Mutational analysis of a minibinder against a GatB/YqeY domain-containing protein

The target is a GatB/YqeY domain-containing protein from Katanobacteria.

Target sequence: MILDTLKTDLIEAMKAKEALKLGVIRYLLSEIKNKEIELRPQNQELNDGHIVKLLRKQVKKRIEIIEEYSKAARQDLVDKETAELEIVKDYLSKLDHEE

Starting binder sequence: SKDIVDKIMDRAAEVAEEFLERGEDDDAIDMLVNLYDILEENEDDFDEEDFSDFDKKELKEIASELKEYVKENPGDKNLQKLLELLIEFLEDLQ

Co-folded model of the target and the binder:
Amino acid sequence: MILDTLKTDLIEAMKAKEALKLGVIRYLLSEIKNKEIELRPQNQELNDGHIVKLLRKQVKKRIEIIEEYSKAARQDLVDKETAELEIVKDYLSKLDHEE
Amino acid sequence: SKDIVDKIMDRAAEVAEEFLERGEDDDAIDMLVNLYDILEENEDDFDEEDFSDFDKKELKEIASELKEYVKENPGDKNLQKLLELLIEFLEDLQ
């Protein structure tokens, strides 16, 4: 399950002091936890399909944010958000490879 | 003070790894990640004086929770050391 991979990578990012990657993984785990809580009253278990949809939303949202920062001429924020986007895409590519 | 913060962050990562390997619940791991995040967000502070009252309260709550894990795991040296460092840090913040 990708959830276990994210938890392992979280600890590795903490050890390596990779602040940007740690922040992305932390955010994704928080969103996944929120999704799990949402599913509980529906008697549904979280699965990789739910996580794929979450990651796709994150990619789309981050692209829109990058466009906003670019319009505002904030290259510093564009660079940071682009680096974060690539991390999210990397996780998404691991899941979509199974298609 | 930056040195103690780095030590706490390193030890939190080690304890989180131990908790993951032991199959501790997600709340225990989340507690350690939250500790790491609070300290990381304030890492650029020259004196660490910019900790908000909310962050200070959160750190004290983490210390209290960590004490319970230490009681339940009396042989865990990493966990004990993490708690010692956090208490020392909190005393310096007063």

All structures are computed rather than measured, and every statement about binding is a prediction based on the modelled interface.

Mutant 1. With Ala16Gly in binder helix 1 and Val33Tyr in helix 2, predicted affinity is lower than for the starting design, which remains the incumbent. Val33 lies against target Leu10, Met14 and Arg26, whereas the tyrosine trades Met14 for Leu22. Binder Glu17 also loses its packing against target Ile11. The ring may be too bulky here, or glycine may loosen its helix; the pair does not separate these effects.

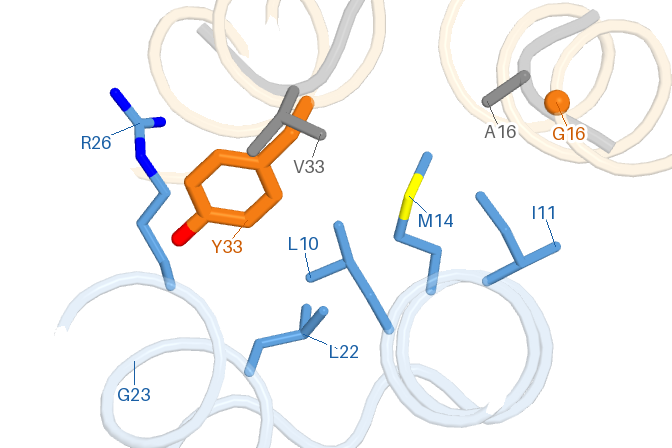
Val33Tyr and Ala16Gly near target Leu10, Ile11, Met14, Leu22 and Arg26, with old side chains gray, new ones orange and target residues blue. Throughout, dashed lines are the polar contacts of just the one model drawn; a bond that most other predictions lack is treated as absent in the text.

Mutant 2. Asp10Gln and Glu17Met, both in helix 1, are computed to be unfavorable and are discarded. In the incumbent, these acids form salt bridges with target Lys17 and Lys15, respectively. The mutant cannot be placed reliably on the target, so its contacts are unknown, but removing both charges plausibly weakens the attraction to these lysines.

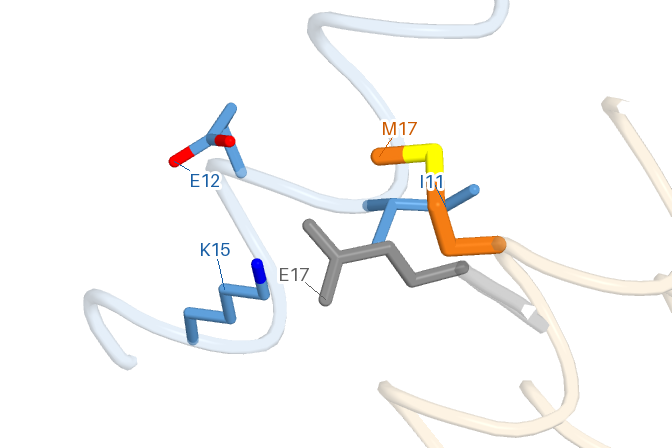
Glu17Met with target Ile11, Glu12 and Lys15.

Mutant 3. Asp37Gln, in helix 2, raises predicted affinity sharply and gives a new incumbent. The aspartate's salt bridge to target Arg26 becomes a hydrogen bond, and the glutamine also reaches target Leu22. Binder Asp30 now pairs with Arg26, while Ala16 and Val33 gain packing on target Met14 and Leu22, respectively. A longer, neutral amide probably suits this partly nonpolar spot while leaving the arginine to another acid.

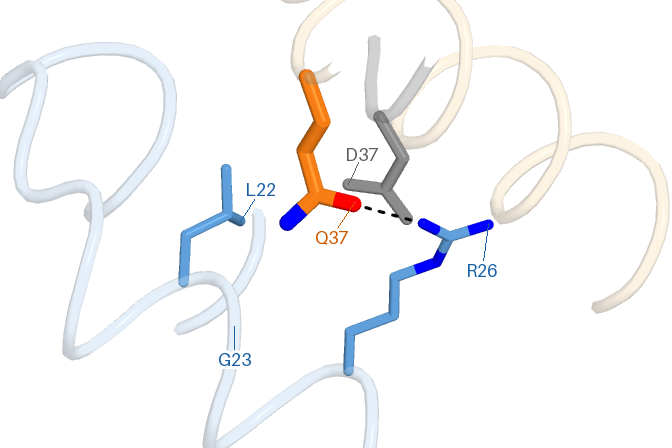
Asp37Gln with target Leu22, Gly23 and Arg26.

Mutant 4. With Asp26Leu and Ile29Leu in helix 2, the modelled interface improves, and both mutations are carried forward. Leu26 replaces a salt bridge to target Lys7 with packing, presumably along the lysine's hydrocarbon stem. Position 29 only grazes target Leu10 before and after, and binder Gln37 loses contact with target Leu22. Position 26 changes more visibly, but neither mutation is isolated.

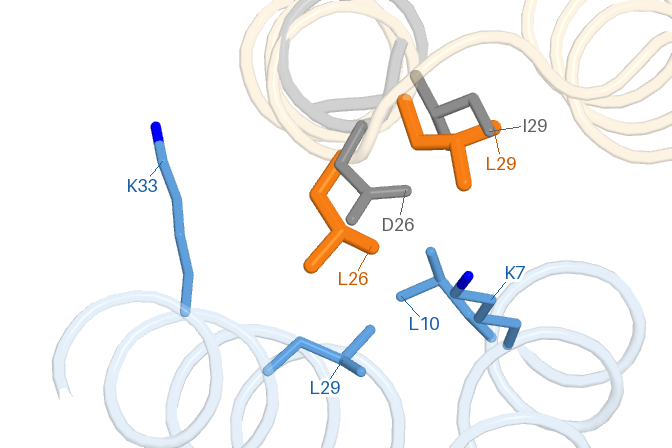
Asp26Leu and Ile29Leu with target Lys7, Leu10, Leu29 and Lys33.

Mutant 5. Leu26Asp and Tyr36Ser, both in helix 2, lower predicted affinity and are not kept. The restored aspartate lies against target Lys33 instead of Lys7. Tyr36 covers target Met14 and Leu22 and hydrogen-bonds to the Met14 backbone, whereas serine loses the bond and scarcely reaches either residue. New helix 1 contacts with target Lys15 and Lys17 apparently do not compensate.

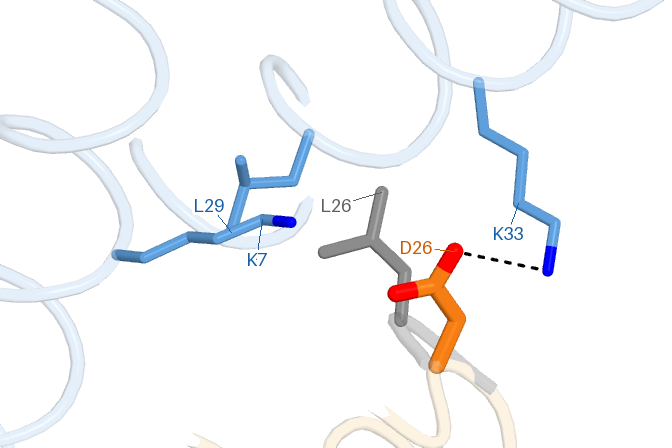
Leu26Asp with target Lys7, Leu29 and Lys33.

Mutant 6. Predicted affinity falls when Asp27Glu accompanies Tyr36Ser in helix 2, so the incumbent stands. The longer acid loses the salt bridge that Asp27 makes with target Lys33, and Ser36 again gives up the tyrosine's packing and hydrogen bond. The shared serine is a likely contributor to this decline and the previous one, although it is not tested alone.

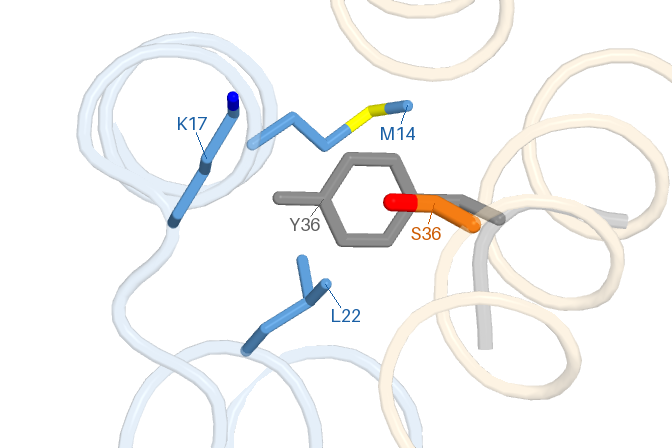
Tyr36Ser with target Met14, Lys17 and Leu22.

Mutant 7. Glu17Tyr in helix 1 and Asn34Trp in helix 2 are computed to be strongly unfavorable and are dropped. Tyr17 retains packing on target Ile11 and removes a negative charge close to target Glu12, but forfeits the salt bridge to Lys15. Trp34 rests on target Arg26, as the asparagine does. The lost ion pair is the clearest cost, though the tryptophan's bulk may also matter.

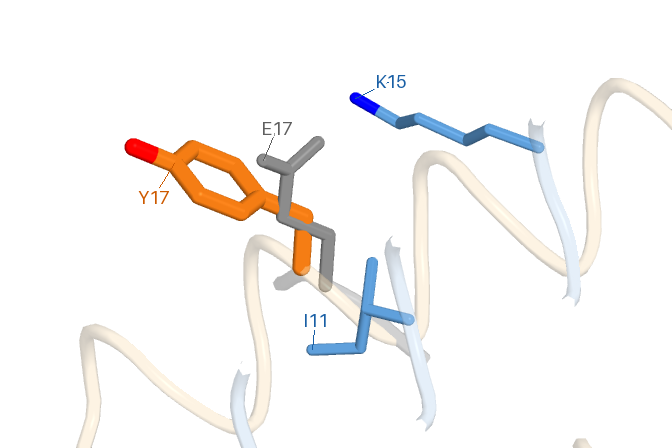
Glu17Tyr with target Ile11 and Lys15.

Mutant 8. Val33Ala in helix 2, with Ile87Gln in helix 4, leaves predicted affinity essentially unchanged, and neither is adopted. Alanine keeps contact with target Leu10 and Arg26 but no longer reaches Met14 or Leu22. Binder Asn34 gains a hydrogen bond to target Arg26, and binder Leu29 meets target Lys7, perhaps offsetting that loss. Position 87 makes no persistent contact in either form.

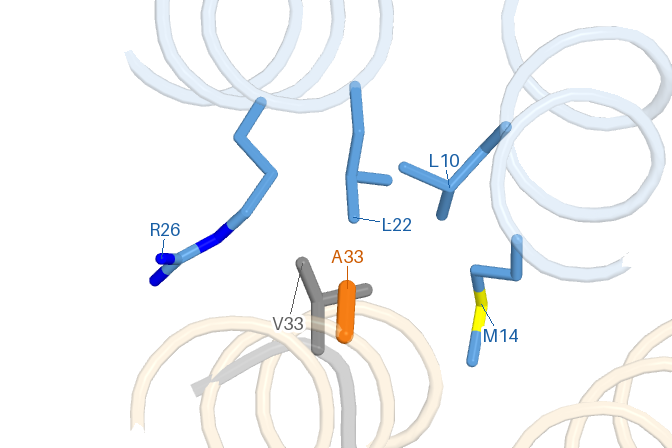
Val33Ala with target Leu10, Met14, Leu22 and Arg26.

Mutant 9. The modelled interface deteriorates with Asn34Arg alone, in helix 2, and the incumbent is retained. Both side chains lie against target Arg26, but the new arginine brings a positive charge close to it. Repulsion is the likely explanation.

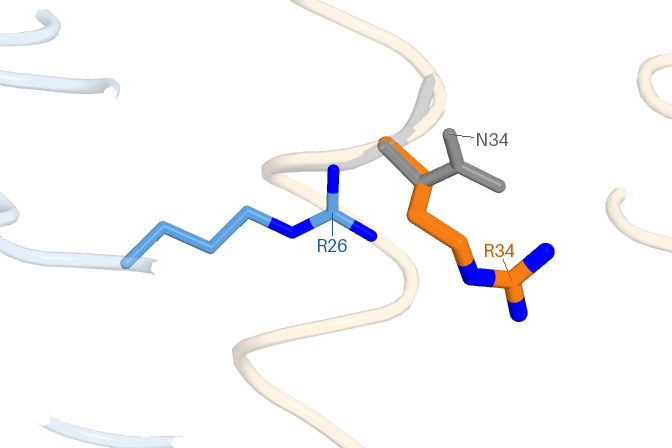
Asn34Arg with target Arg26.

Mutant 10. Leu26Lys and Tyr36Lys, in helix 2, make predicted affinity much lower and are discarded. No dependable bound arrangement emerges. The original residues pack against target Lys7 and against Met14 and Leu22, respectively, and positive charges probably suit neither site on a face already rich in lysine and arginine.

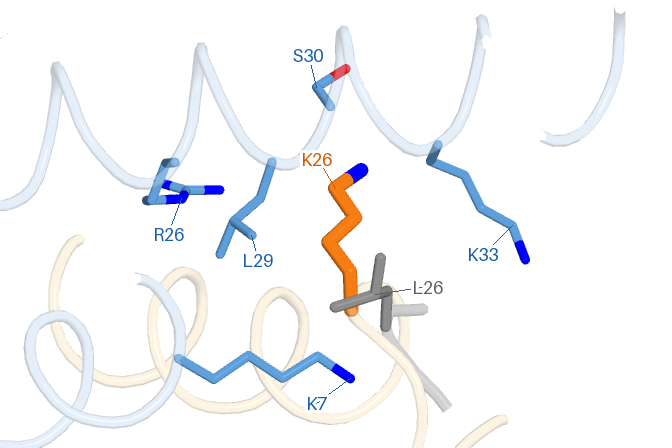
Leu26Lys with target Lys7, Arg26, Leu29, Ser30 and Lys33.

Mutant 11. Predicted affinity rises with Val33Ala and Tyr36Trp in helix 2, and this mutant becomes the incumbent. Tryptophan preserves the hydrogen bond to the target Met14 backbone and the packing on Met14 and Leu22, and extends to Lys17 and Ala19. Ala33 keeps target Leu10 and Arg26, while binder Asn34 gains a hydrogen bond to Arg26 and Leu20 reaches target Ile11. Since Val33Ala appears neutral in mutant 8, the larger ring probably supplies the gain, possibly helped by the room alanine leaves.

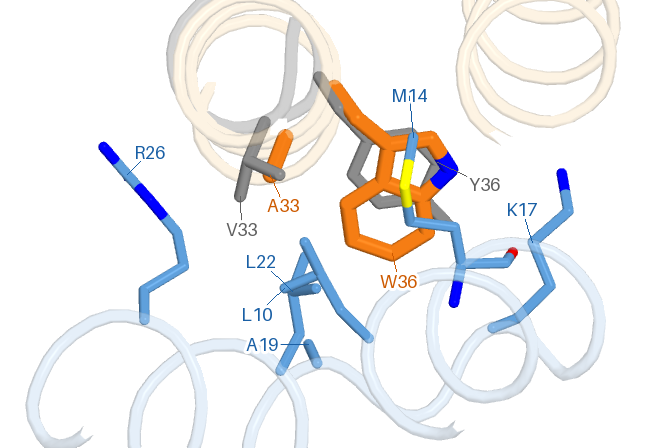
Tyr36Trp and Val33Ala with target Leu10, Met14, Lys17, Ala19, Leu22 and Arg26.

Mutant 12. With Glu17Thr in helix 1 and Ala33Asp in helix 2, predicted affinity falls steeply, and neither is kept. Thr17 makes only a hydrogen bond to target Lys15, losing the salt bridge and the packing on Ile11. Asp33 pairs with target Arg26 but leaves Leu10, and binder Asp30 and Asn34 lose their bonds to that arginine. The new acid seems to displace existing partners while putting charge in a nonpolar site.

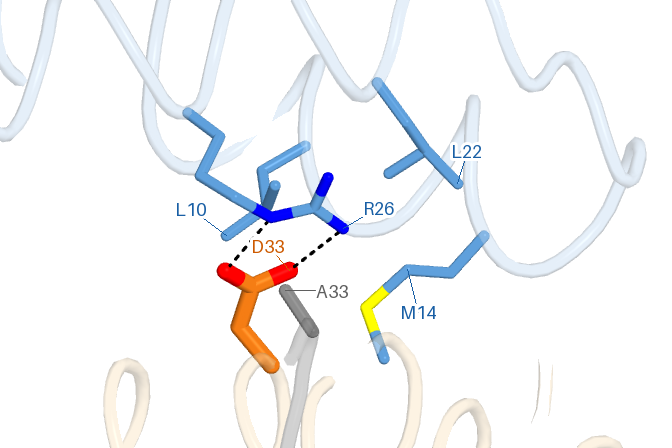
Ala33Asp with target Leu10, Met14, Leu22 and Arg26.

Mutant 13. Asp30Ser, in helix 2, is computed to be unfavorable and is not adopted. The salt bridge to target Arg26 gives way to a marginal contact, and new packing between binder Leu26 and target Lys33 does not make up for it. This single mutation points to the value of an acid at position 30.

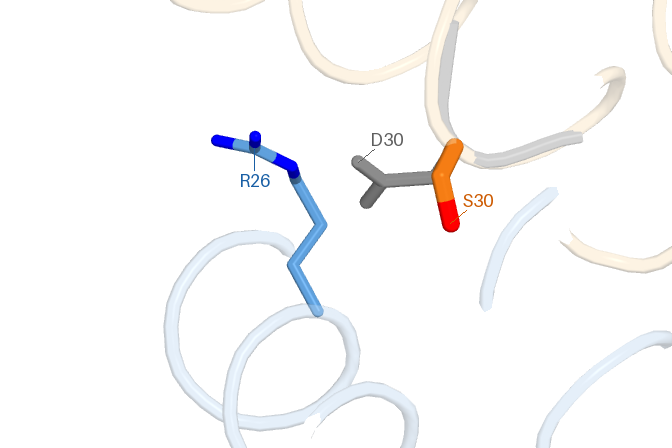
Asp30Ser with target Arg26.

Mutant 14. For Asp6Glu and Leu20Tyr in helix 1, predicted affinity is about the same, and the incumbent stays. Glu6 just brushes target Lys17, where the aspartate has no stable contact. Tyr20 adds target Thr8 to the leucine's contacts with Lys7 and Ile11, suggesting that the site accepts a ring but gains little from it.

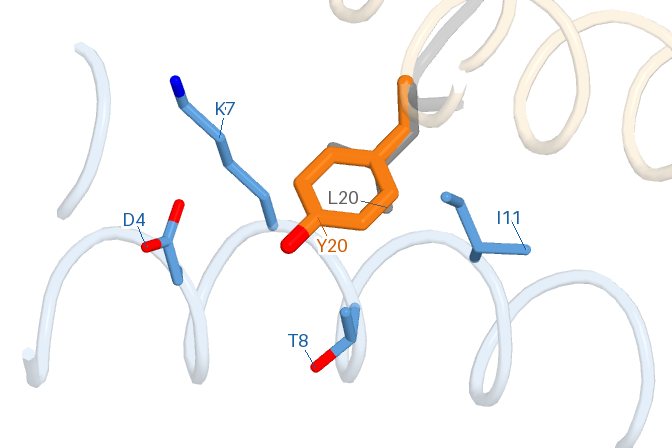
Leu20Tyr with target Asp4, Lys7, Thr8 and Ile11.

Mutant 15. Leu29Trp, in helix 2, leaves the modelled interface no better or worse and is not carried forward. The tryptophan spreads from target Lys7 onto Leu10 and Ile11. However, binder Asp10 loses its salt bridge to target Lys17, and Ala16 and Ala33 lose target Met14 and Leu10, respectively. The added bulk appears to redistribute contacts without a net benefit.

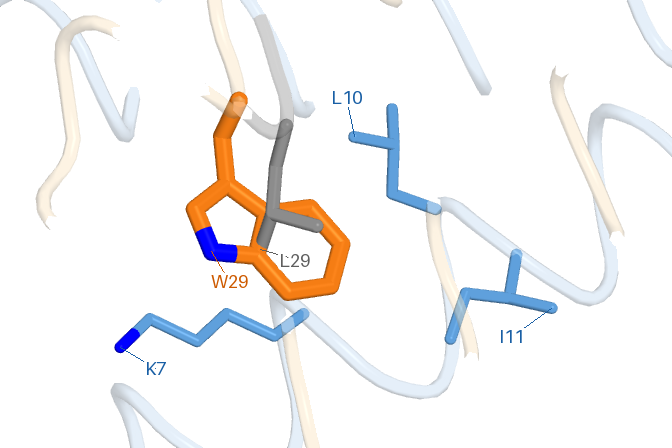
Leu29Trp with target Lys7, Leu10 and Ile11.

Mutant 16. Predicted affinity holds steady with Leu26Phe and Leu29Val in helix 2, so the incumbent is unchanged. Phe26 adds target Leu10 to the leucine's packing on target Lys7 and Leu29. The smaller Val29 withdraws from Lys7, and binder Leu20 loses target Ile11. These gains and losses may cancel.

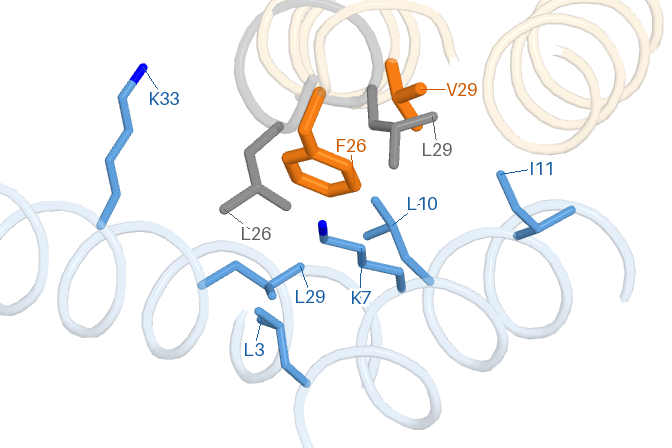
Leu26Phe and Leu29Val with target Leu3, Lys7, Leu10, Ile11, Leu29 and Lys33.

Mutant 17. Ala13Val in helix 1 and Asp30Gly in helix 2 cause the modelled interface to deteriorate and are dropped. Valine keeps target Met14 and adds Lys15, but glycine loses the salt bridge to Arg26. Binder Trp36 also loses its hydrogen bond to the Met14 backbone, and Asp10 its pairing with target Lys17. Mutant 13 suggests that removing Asp30 could suffice, leaving the valine's effect uncertain.

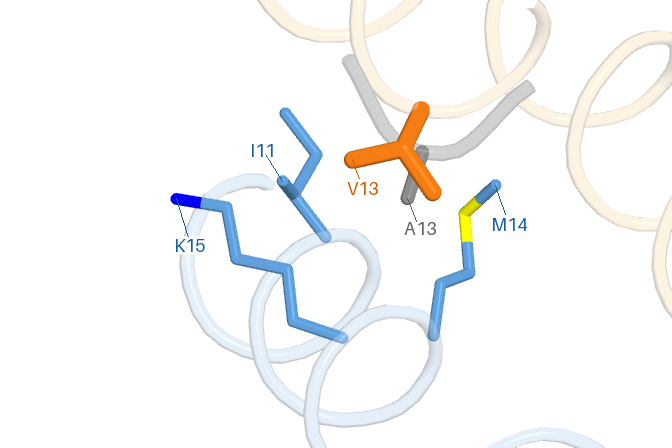
Ala13Val with target Ile11, Met14 and Lys15.

Mutant 18. Glu17Asp and Leu20Tyr, in helix 1, are computed to be roughly neutral and are not adopted. The shorter acid keeps the salt bridge to target Lys15 and the packing on Ile11, without the close approach to Glu12. Tyr20 again adds target Thr8. Every mutant lacking an acid at position 17 has lower predicted affinity, so charge probably matters more than length, although each of those carries a second mutation.

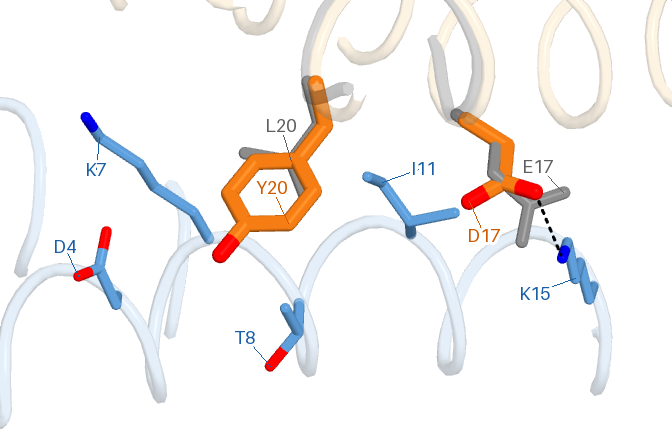
Leu20Tyr and Glu17Asp with target Asp4, Lys7, Thr8, Ile11 and Lys15.

The best design is mutant 11, carrying Asp26Leu, Ile29Leu, Val33Ala, Tyr36Trp and Asp37Gln. Its interface is modelled with confidence, and its predicted affinity is much higher than that of the starting design.

Final binder sequence: SKDIVDKIMDRAAEVAEEFLERGEDLDALDMLANLWQILEENEDDFDEEDFSDFDKKELKEIASELKEYVKENPGDKNLQKLLELLIEFLEDLQ

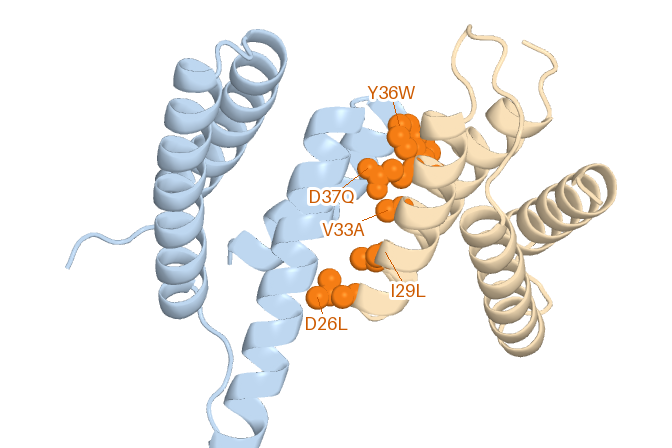
The final complex, with the target pale blue, the binder pale orange and side chains that differ from the start as orange spheres.

The predictions favor a binder whose first two helices cover the target's Leu10, Ile11, Met14 and Leu22 and place acids opposite the surrounding basic residues. Binder position 36 suits a large aromatic that can hydrogen-bond to the Met14 backbone, preferably tryptophan alongside Ala33. Position 33 accepts small nonpolar residues, while positions 20, 26 and 29 accommodate leucine and show no net gain in the mutants with larger rings. Target Arg26 is best served by an acid at binder position 30 and neutral amides at 34 and 37. An acid of either length at 17 pairs with target Lys15; binder Asp10 and Asp27 pair with target Lys17 and Lys33, though their individual value is less certain.

The predictions argue against removing the acid at 30 or placing a positive charge at 34. On the evidence of paired mutations, they also disfavor a neutral residue at 17, lysine at 26 or 36, serine at 36, tryptophan at 34, and tyrosine or aspartate at 33.